# Recognition of a Pseudomonas DUF2845 protein by a helical minibinder

A proline in a loop of the target, a DUF2845 domain-containing protein from Pseudomonas, lay against glutamate, phenylalanine and arginine side chains from helix 3 of a 93-residue minibinder. Beside this loop, the target's strands presented valine, isoleucine and tyrosine side chains among polar neighbours. All structures and binding effects described here were computed rather than measured, and may be mistaken.

Target sequence: MRTYLMSCFALLAVCSSAEASTLRCGSQLISAGDRAFEVQQKCGAPVSQEVIGSKETFSGNYRQSEQVRIEEWIYGPDHGMYQYLRFEGGRLVRIDSKRGN

Starting binder: SEEKRRIVEELKRVIRSMRPYFSEEAIRRLLRLAEEYERQYSAEFLRRIRDFMRWLAQNPGASPEEQLRAGARIFGHPAVARAQMRLIAEAIQ

In silico complex, binder last:
Amino acid sequence: MRTYLMSCFALLAVCSSAEASTLRCGSQLISAGDRAFEVQQKCGAPVSQEVIGSKETFSGNYRQSEQVRIEEWIYGPDHGMYQYLRFEGGRLVRIDSKRGN
Amino acid sequence: SEEKRRIVEELKRVIRSMRPYFSEEAIRRLLRLAEEYERQYSAEFLRRIRDFMRWLAQNPGASPEEQLRAGARIFGHPAVARAQMRLIAEAIQ
């Protein structure tokens, strides 16, 4: 009985740790976790692509770290809307939609 | 697609009007860039590219700062303007 309750709490914690964003590019769909190459294949060339920073990540050994590149890709405008795609280490992590000027 | 073709033909005419300021090689590279744009971008974005190229043709003495301000107005975003200015500059070098 108690082991079952501990398992339920662990599952809830895992479920609450992730969010995914999606974007339709014509007939194709991109989502969080996609590689930059896959996004470009599905959505074509962005109208802007810039490295906007980096962040430090650590391996299981805390004495080793790597700089992970952060890129912002912009798609649009499409009916006045721009799509901002954030890539970390070449993987899509976030999509934001904003109306342009 | 026919709308995009029309816009790209207008863009090419603007590029050809810039011959007095650039080498034949630079003009040829810009014309190739225009064809790549047709394949890659929407009609809505192609109109902004055409308008920016027209502004450049009309302002050949503009400083990079002036070009960026015009681009930011025309594209509606300074990061987009910088990206396109970089592509155009690379073509005419």
């Amino acid at each position: 009985m108690r082991t079952y309750l501990m398992s339920c709490f662990a599952l809830l914690a895992v479920c609450s740790s992730a969010e995914a964003s999606t974007l339709r590019c014509g007939s194709q769909l991109i989502s969080a976790g996609d590689r930059a190459f896959e996004v470009q294949q599905k959505c074509g060339a962005p109208v802007s692509q810039e490295v906007i920073g980096s962040k430090e990540t650590f391996s299981g050994n805390y004495r080793q770290s790597e700089q992970v590149r952060i890129e912002e890709w912009i798609y649009g405008p499409d009916h006045g809307m721009y799509q901002y795609l954030r890539f970390e280490g070449g993987r899509l992590v976030r999509i934001d939609s904003k109306r342009g000027n | 697609s026919e709308e995009k073709r029309r816009i790209v033909e207008e863009l090419k005419r603007v590029i050809r009007s810039m011959r007095p300021y650039f080498s034949e090689e630079a003009i040829r590279r810009l014309l190739r860039l225009a064809e790549e744009y047709e394949r890659q971008y929407s009609a809505e974005f192609l109109r902004r590219i055409r308008d920016f190229m027209r502004w450049l043709a009309q302002n050949p003495g503009a400083s990079p700062e002036e070009q960026l301000r015009a681009g930011a107005r025309i594209f509606g975003h300074p990061a987009v303007a910088r990206a396109q200015m970089r592509l155009i500059a690379e073509a005419i070098q």

## 1. A83L

The binder's A83, on helix 5, rested against target S48. With leucine there, the mutant ranked lower than the starting design. It could not be placed reliably on the target, so no contacts explained the loss.

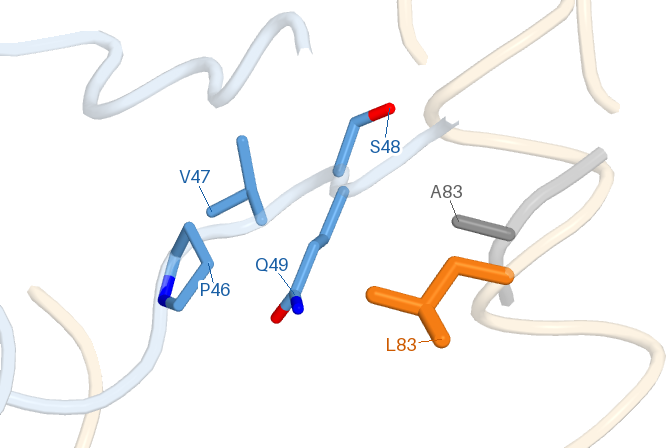
A83L beside target P46, V47, S48 and Q49, with the old side chain gray, the new one orange and the target blue. Dashes in these pictures mark polar contacts in a single prediction; the text goes by what most predictions agree on, which may be fewer bonds.

## 2. E44W

Tryptophan replaced the binder's E44 on helix 3, which touched target P77, lay near the like charge of D78 and hydrogen-bonded to the backbone of H79 and G80. Predicted binding was weaker, and the starting design was kept. No dependable complex emerged, perhaps because tryptophan cannot accept hydrogen bonds as glutamate does.

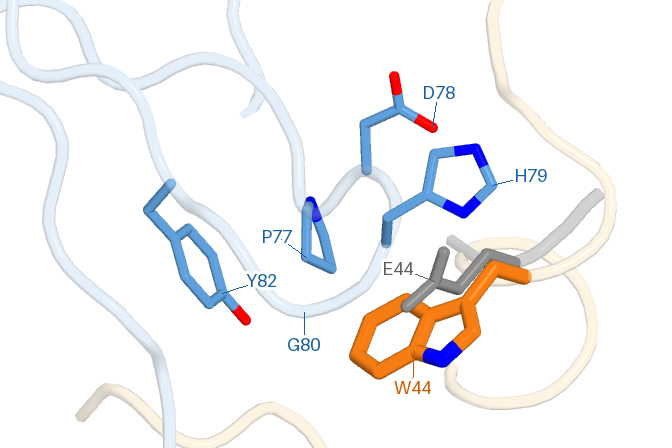
E44W with target P77 through G80 and Y82.

## 3. H77N and A79Q

In a binder loop, H77 touched target I74 and Y84 and hydrogen-bonded to the latter, while the backbone of A79, on helix 5, bonded to target S48. The double mutant ranked higher and became the best design so far.

N77 kept the Y84 bond and leaned on target Y82, as binder V80 now did too. Q79 lay against target I74 and hydrogen-bonded to E72, although binder E44 lost its bond to G80. Glutamine's reach may have helped, but neither mutation was tested alone.

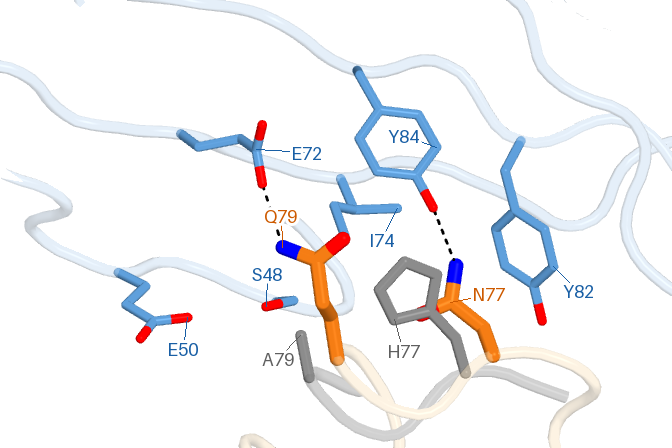
H77N and A79Q among target S48, E50, E72, I74, Y82 and Y84.

## 4. E44Y and A83K

This mutant altered both the binder's E44, against target P77 and near D78, and its A83, against S48. Predicted affinity was far lower than for the best design so far. The binding mode was uncertain, and either mutation could have been responsible.

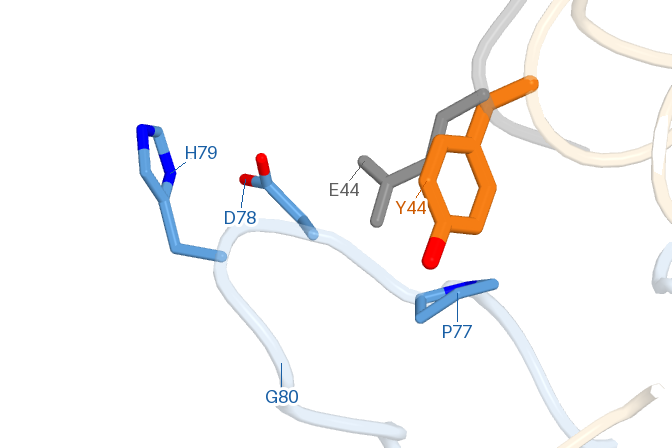
E44Y beside target P77, D78, H79 and G80.

## 5. F75A

The binder's F75, on helix 4, hydrogen-bonded through its backbone to target Y82. Trimming it to alanine brought a large predicted loss, with no reliable placement. Since alanine retains the backbone groups, the ring may have supported the binder's own structure around that bond.

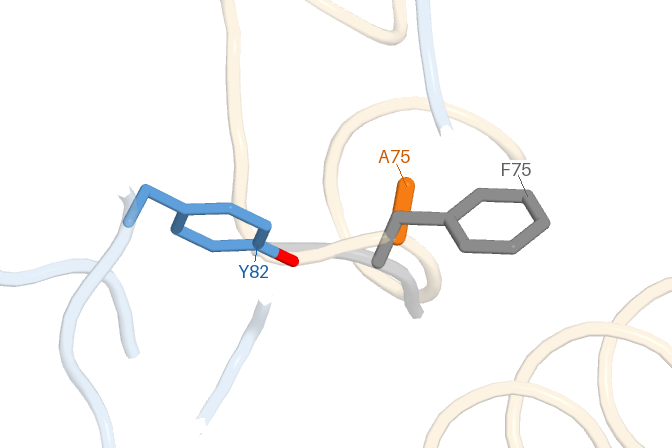
F75A near target Y82, overlaid on the earlier design's pose.

## 6. F45M

On binder helix 3, F45 bridged target V47 and P77. Methionine gave a predicted gain and was carried forward. It touched the same residues, while binder E44 regained its bond to G80, R86 formed a salt bridge with target E50, and Y41 lost contact with target A45. A flexible nonpolar chain possibly let the surfaces settle together more easily than a rigid ring.

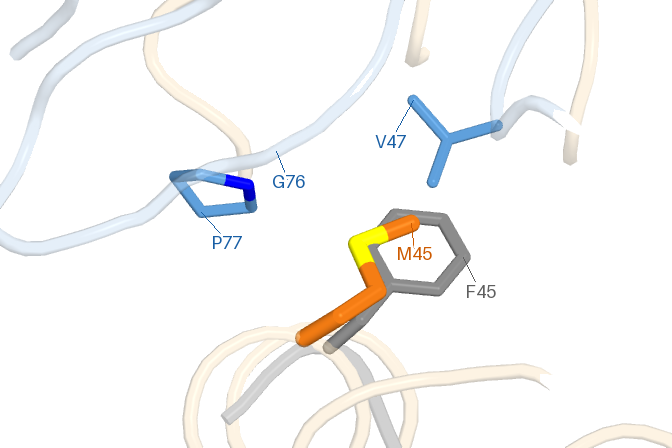
F45M with target V47, G76 and P77.

## 7. E44K

Lysine reversed the charge of binder E44, which touched target P77 and D78 and bonded to the backbone of H79 and G80. The mutant ranked far lower and had no well-defined docking. Although a positive charge might seem suited to D78, glutamate's hydrogen bonds probably mattered more than the repulsion.

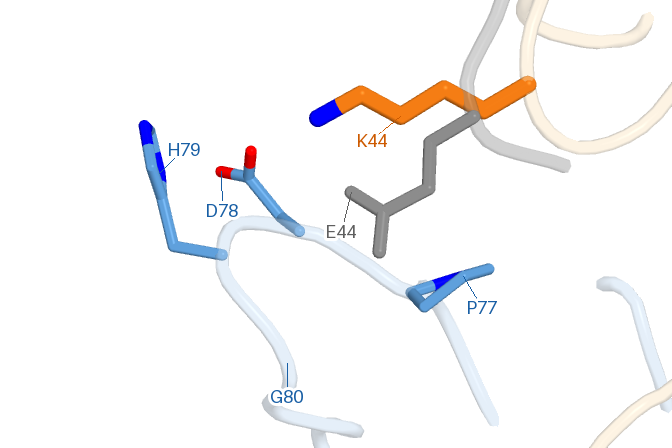
E44K facing target P77 through G80.

## 8. A83L in a new background

Leucine again replaced binder A83, still against target S48, now alongside M45, N77 and Q79. Predicted binding was far weaker than for the best design so far. With no trustworthy complex to inspect, a poor fit of the branched side chain remained a conjecture.

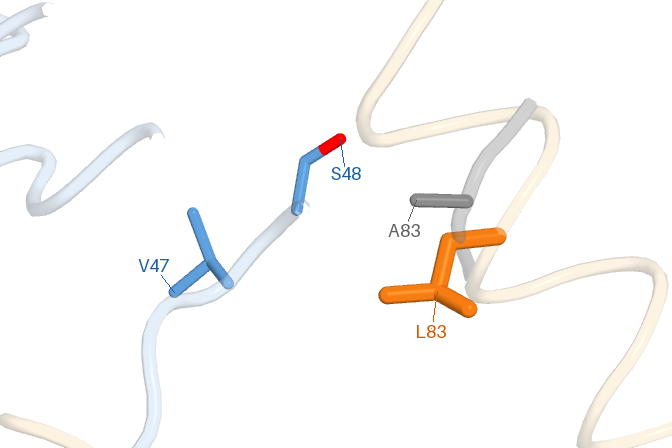
A83L next to target V47 and S48.

## 9. A83F

The same alanine, touching only target S48, was changed to phenylalanine. Predicted affinity was higher, and this mutant became the best design so far. The ring extended across target V47, S48 and Q49, although the salt bridge from binder R86 to E50 disappeared. A flat ring could plausibly lie along this strand where leucine could not, suggesting that shape mattered more than size.

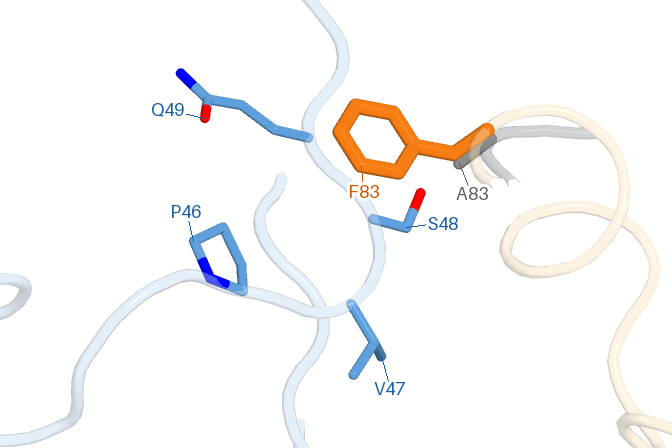
A83F beside target P46, V47, S48 and Q49.

## 10. Q79N

The binder's Q79 hydrogen-bonded to target E72 and rested on I74. Shortening it to asparagine caused a large predicted loss and left the binder's position uncertain. The amide, one methylene closer to the backbone, probably lacked the reach to keep these contacts.

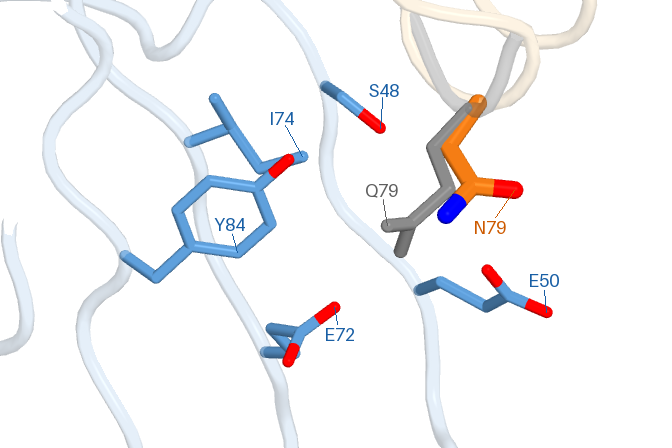
Q79N overlaid on the earlier pose, with target S48, E50, E72, I74 and Y84.

## 11. Y41V and F83T

The binder's loop residue Y41 lay along target A45, P46 and V47 and hydrogen-bonded to the P46 backbone, while F83 covered V47 through Q49. Changed together, they gave a mutant that ranked far lower. No convincing complex formed; the loss of aromatic surface was a plausible cause, though the two effects could not be separated.

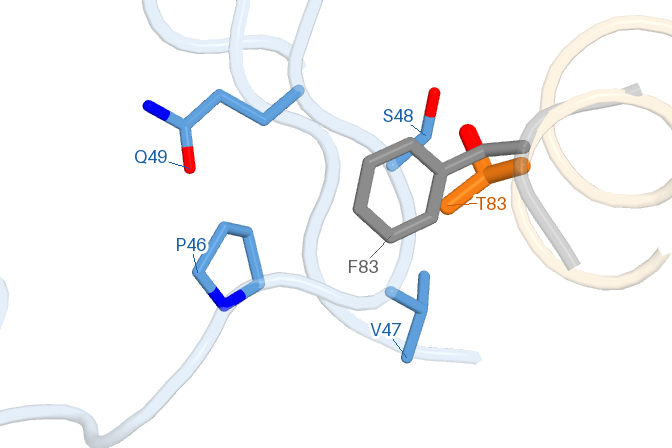
F83T overlaid on the earlier pose, with target P46 through Q49.

## 12. E44L

Leucine removed the charge of binder E44, then touching target P77, close to D78 and bonded to the H79 backbone. Predicted binding was much weaker. L44 still touched P77, and binder R48 gained a hydrogen bond to target Y82, but the H79 bond was gone. Nonpolar contact alone apparently did not satisfy this loop.

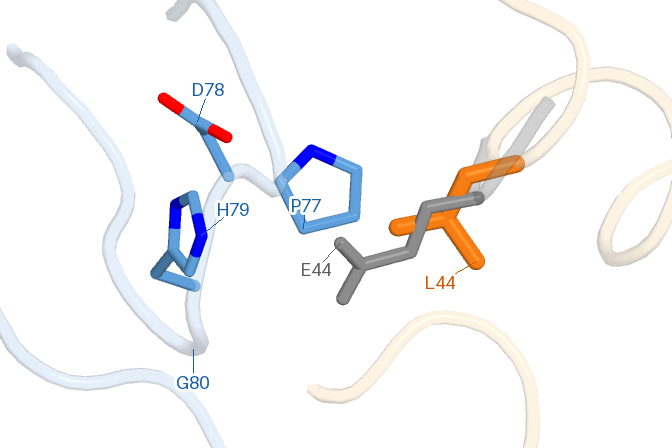
E44L with target P77, D78, H79 and G80.

## 13. Y41G

Glycine removed the side chain of binder Y41, which spanned target A45 through V47 and bonded to the P46 backbone. The result was a large predicted loss. G41 made no lasting contact, and binder Q40 lost its hydrogen bond to the A45 backbone. Tyrosine likely both anchored and steadied this edge of the interface.

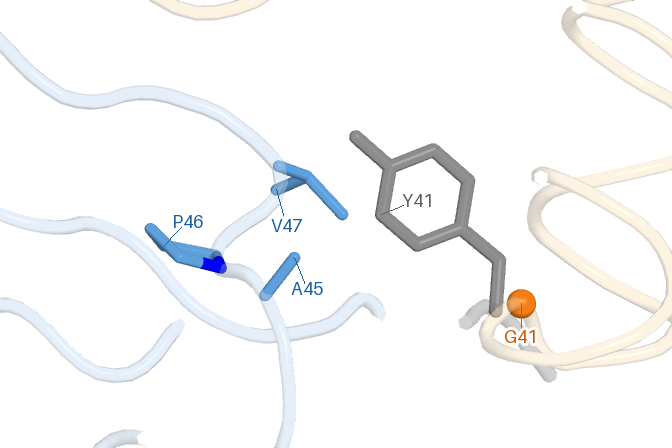
Y41G beside target A45, P46 and V47.

## 14. Y41F and F83T

Binder Y41, lying along target A45 through V47 and bonded to P46, lost its hydroxyl, while threonine replaced the F83 ring over V47 through Q49. Predicted affinity was far lower. F41 touched only V47, T83 touched and hydrogen-bonded to S48 alone, and binder Q40 lost its bond to A45. Both footprints shrank, so either mutation may have contributed.

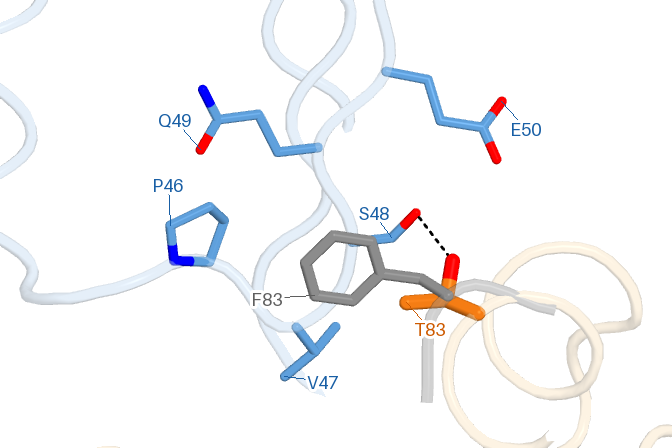
F83T with target P46 through E50.

## 15. Q79E and F83L

On binder helix 5, Q79 engaged target E72 and I74, and F83 covered V47 through Q49. The double mutant ranked far below the best design so far and could not be docked with confidence. Repulsion between E79 and target E72 was one possible cause, and leucine had already fared poorly at position 83.

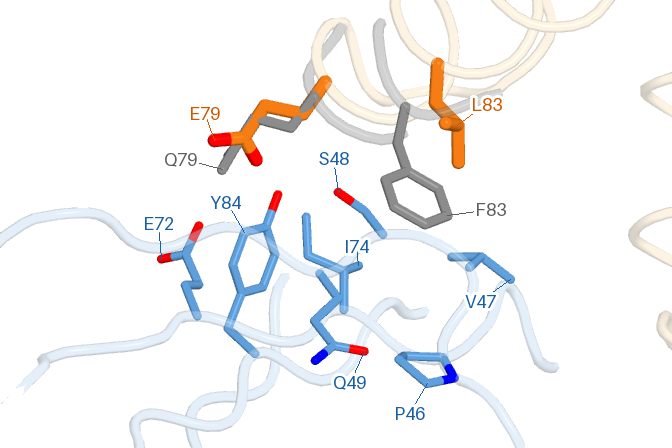
Q79E and F83L with target P46 through Q49, E72, I74 and Y84.

## 16. R69E and E90R

Neither R69 on binder helix 4 nor E90 on helix 5 made persistent contact with the target. Reversing both charges left predicted binding essentially unchanged, and the mutations were not kept. The new side chains also stayed clear of the target, which probably explained the tolerance.

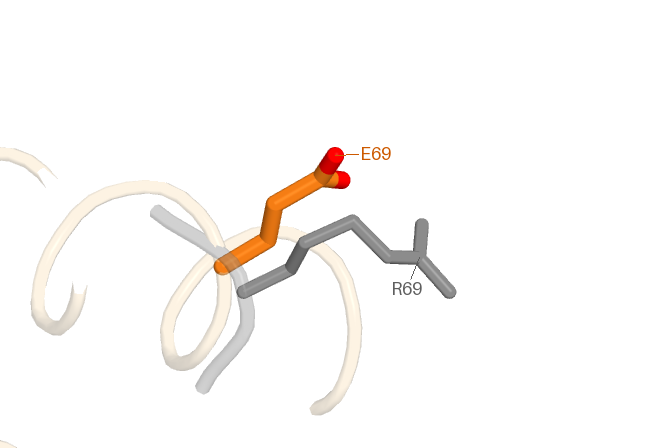
R69E, with no target residue near enough to draw.

## 17. V80F

The binder's V80, on helix 5, nestled among target V47, I74 and Y82. With phenylalanine, predicted binding was far weaker. No reliable arrangement was found, perhaps because the ring overfilled a space suited to valine.

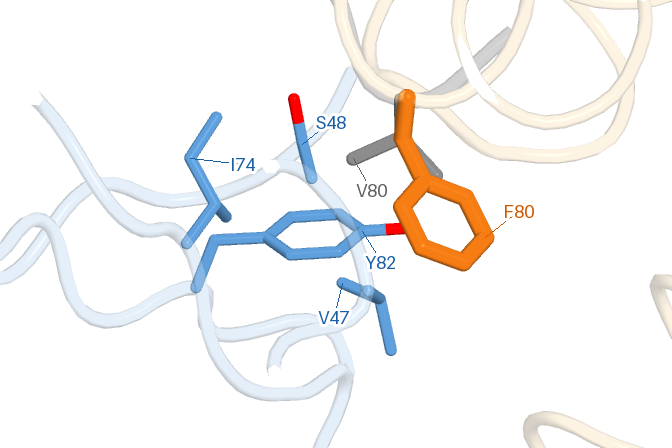
V80F overlaid on the earlier pose, among target V47, S48, I74 and Y82.

## The resulting design

The best design overall was mutant 9, which carried F45M, H77N, A79Q and A83F. It ranked far higher than the start, and its interface was predicted with confidence.

Final binder: SEEKRRIVEELKRVIRSMRPYFSEEAIRRLLRLAEEYERQYSAEMLRRIRDFMRWLAQNPGASPEEQLRAGARIFGNPQVARFQMRLIAEAIQ

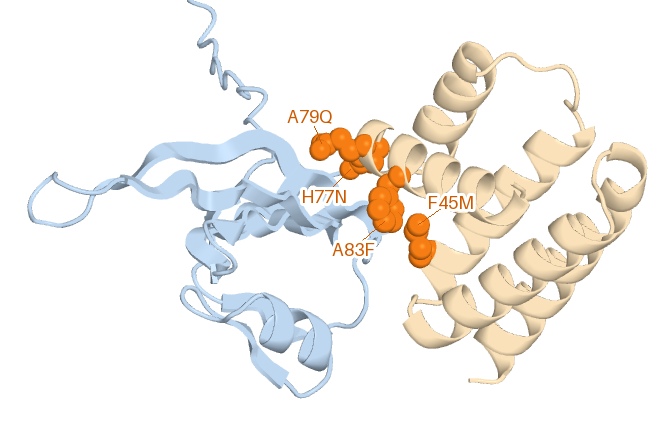
The final complex, with the target pale blue, the binder pale orange and the mutated side chains as orange spheres.

## What the target wanted from a binder

Along the target's strands, the predictions favored a compact valine at binder position 80 and a flat aromatic ring at 83. They also favored glutamine at 79, long enough to reach target E72, in company with asparagine at 77, bonded to Y84.

At the target's loops, the preferred binder residues were tyrosine at 41 and glutamate at 44, each hydrogen-bonded to target backbone, and a flexible methionine at 45 between V47 and P77. Phenylalanine at 75 appeared to matter as well, possibly as structural support.

The predictions argued against stripping the side chains at binder positions 41 or 75, shortening 79, placing a bulky ring at 80 or using leucine at 83. They also disfavored every replacement tried for E44, despite its acidic neighbour on the target.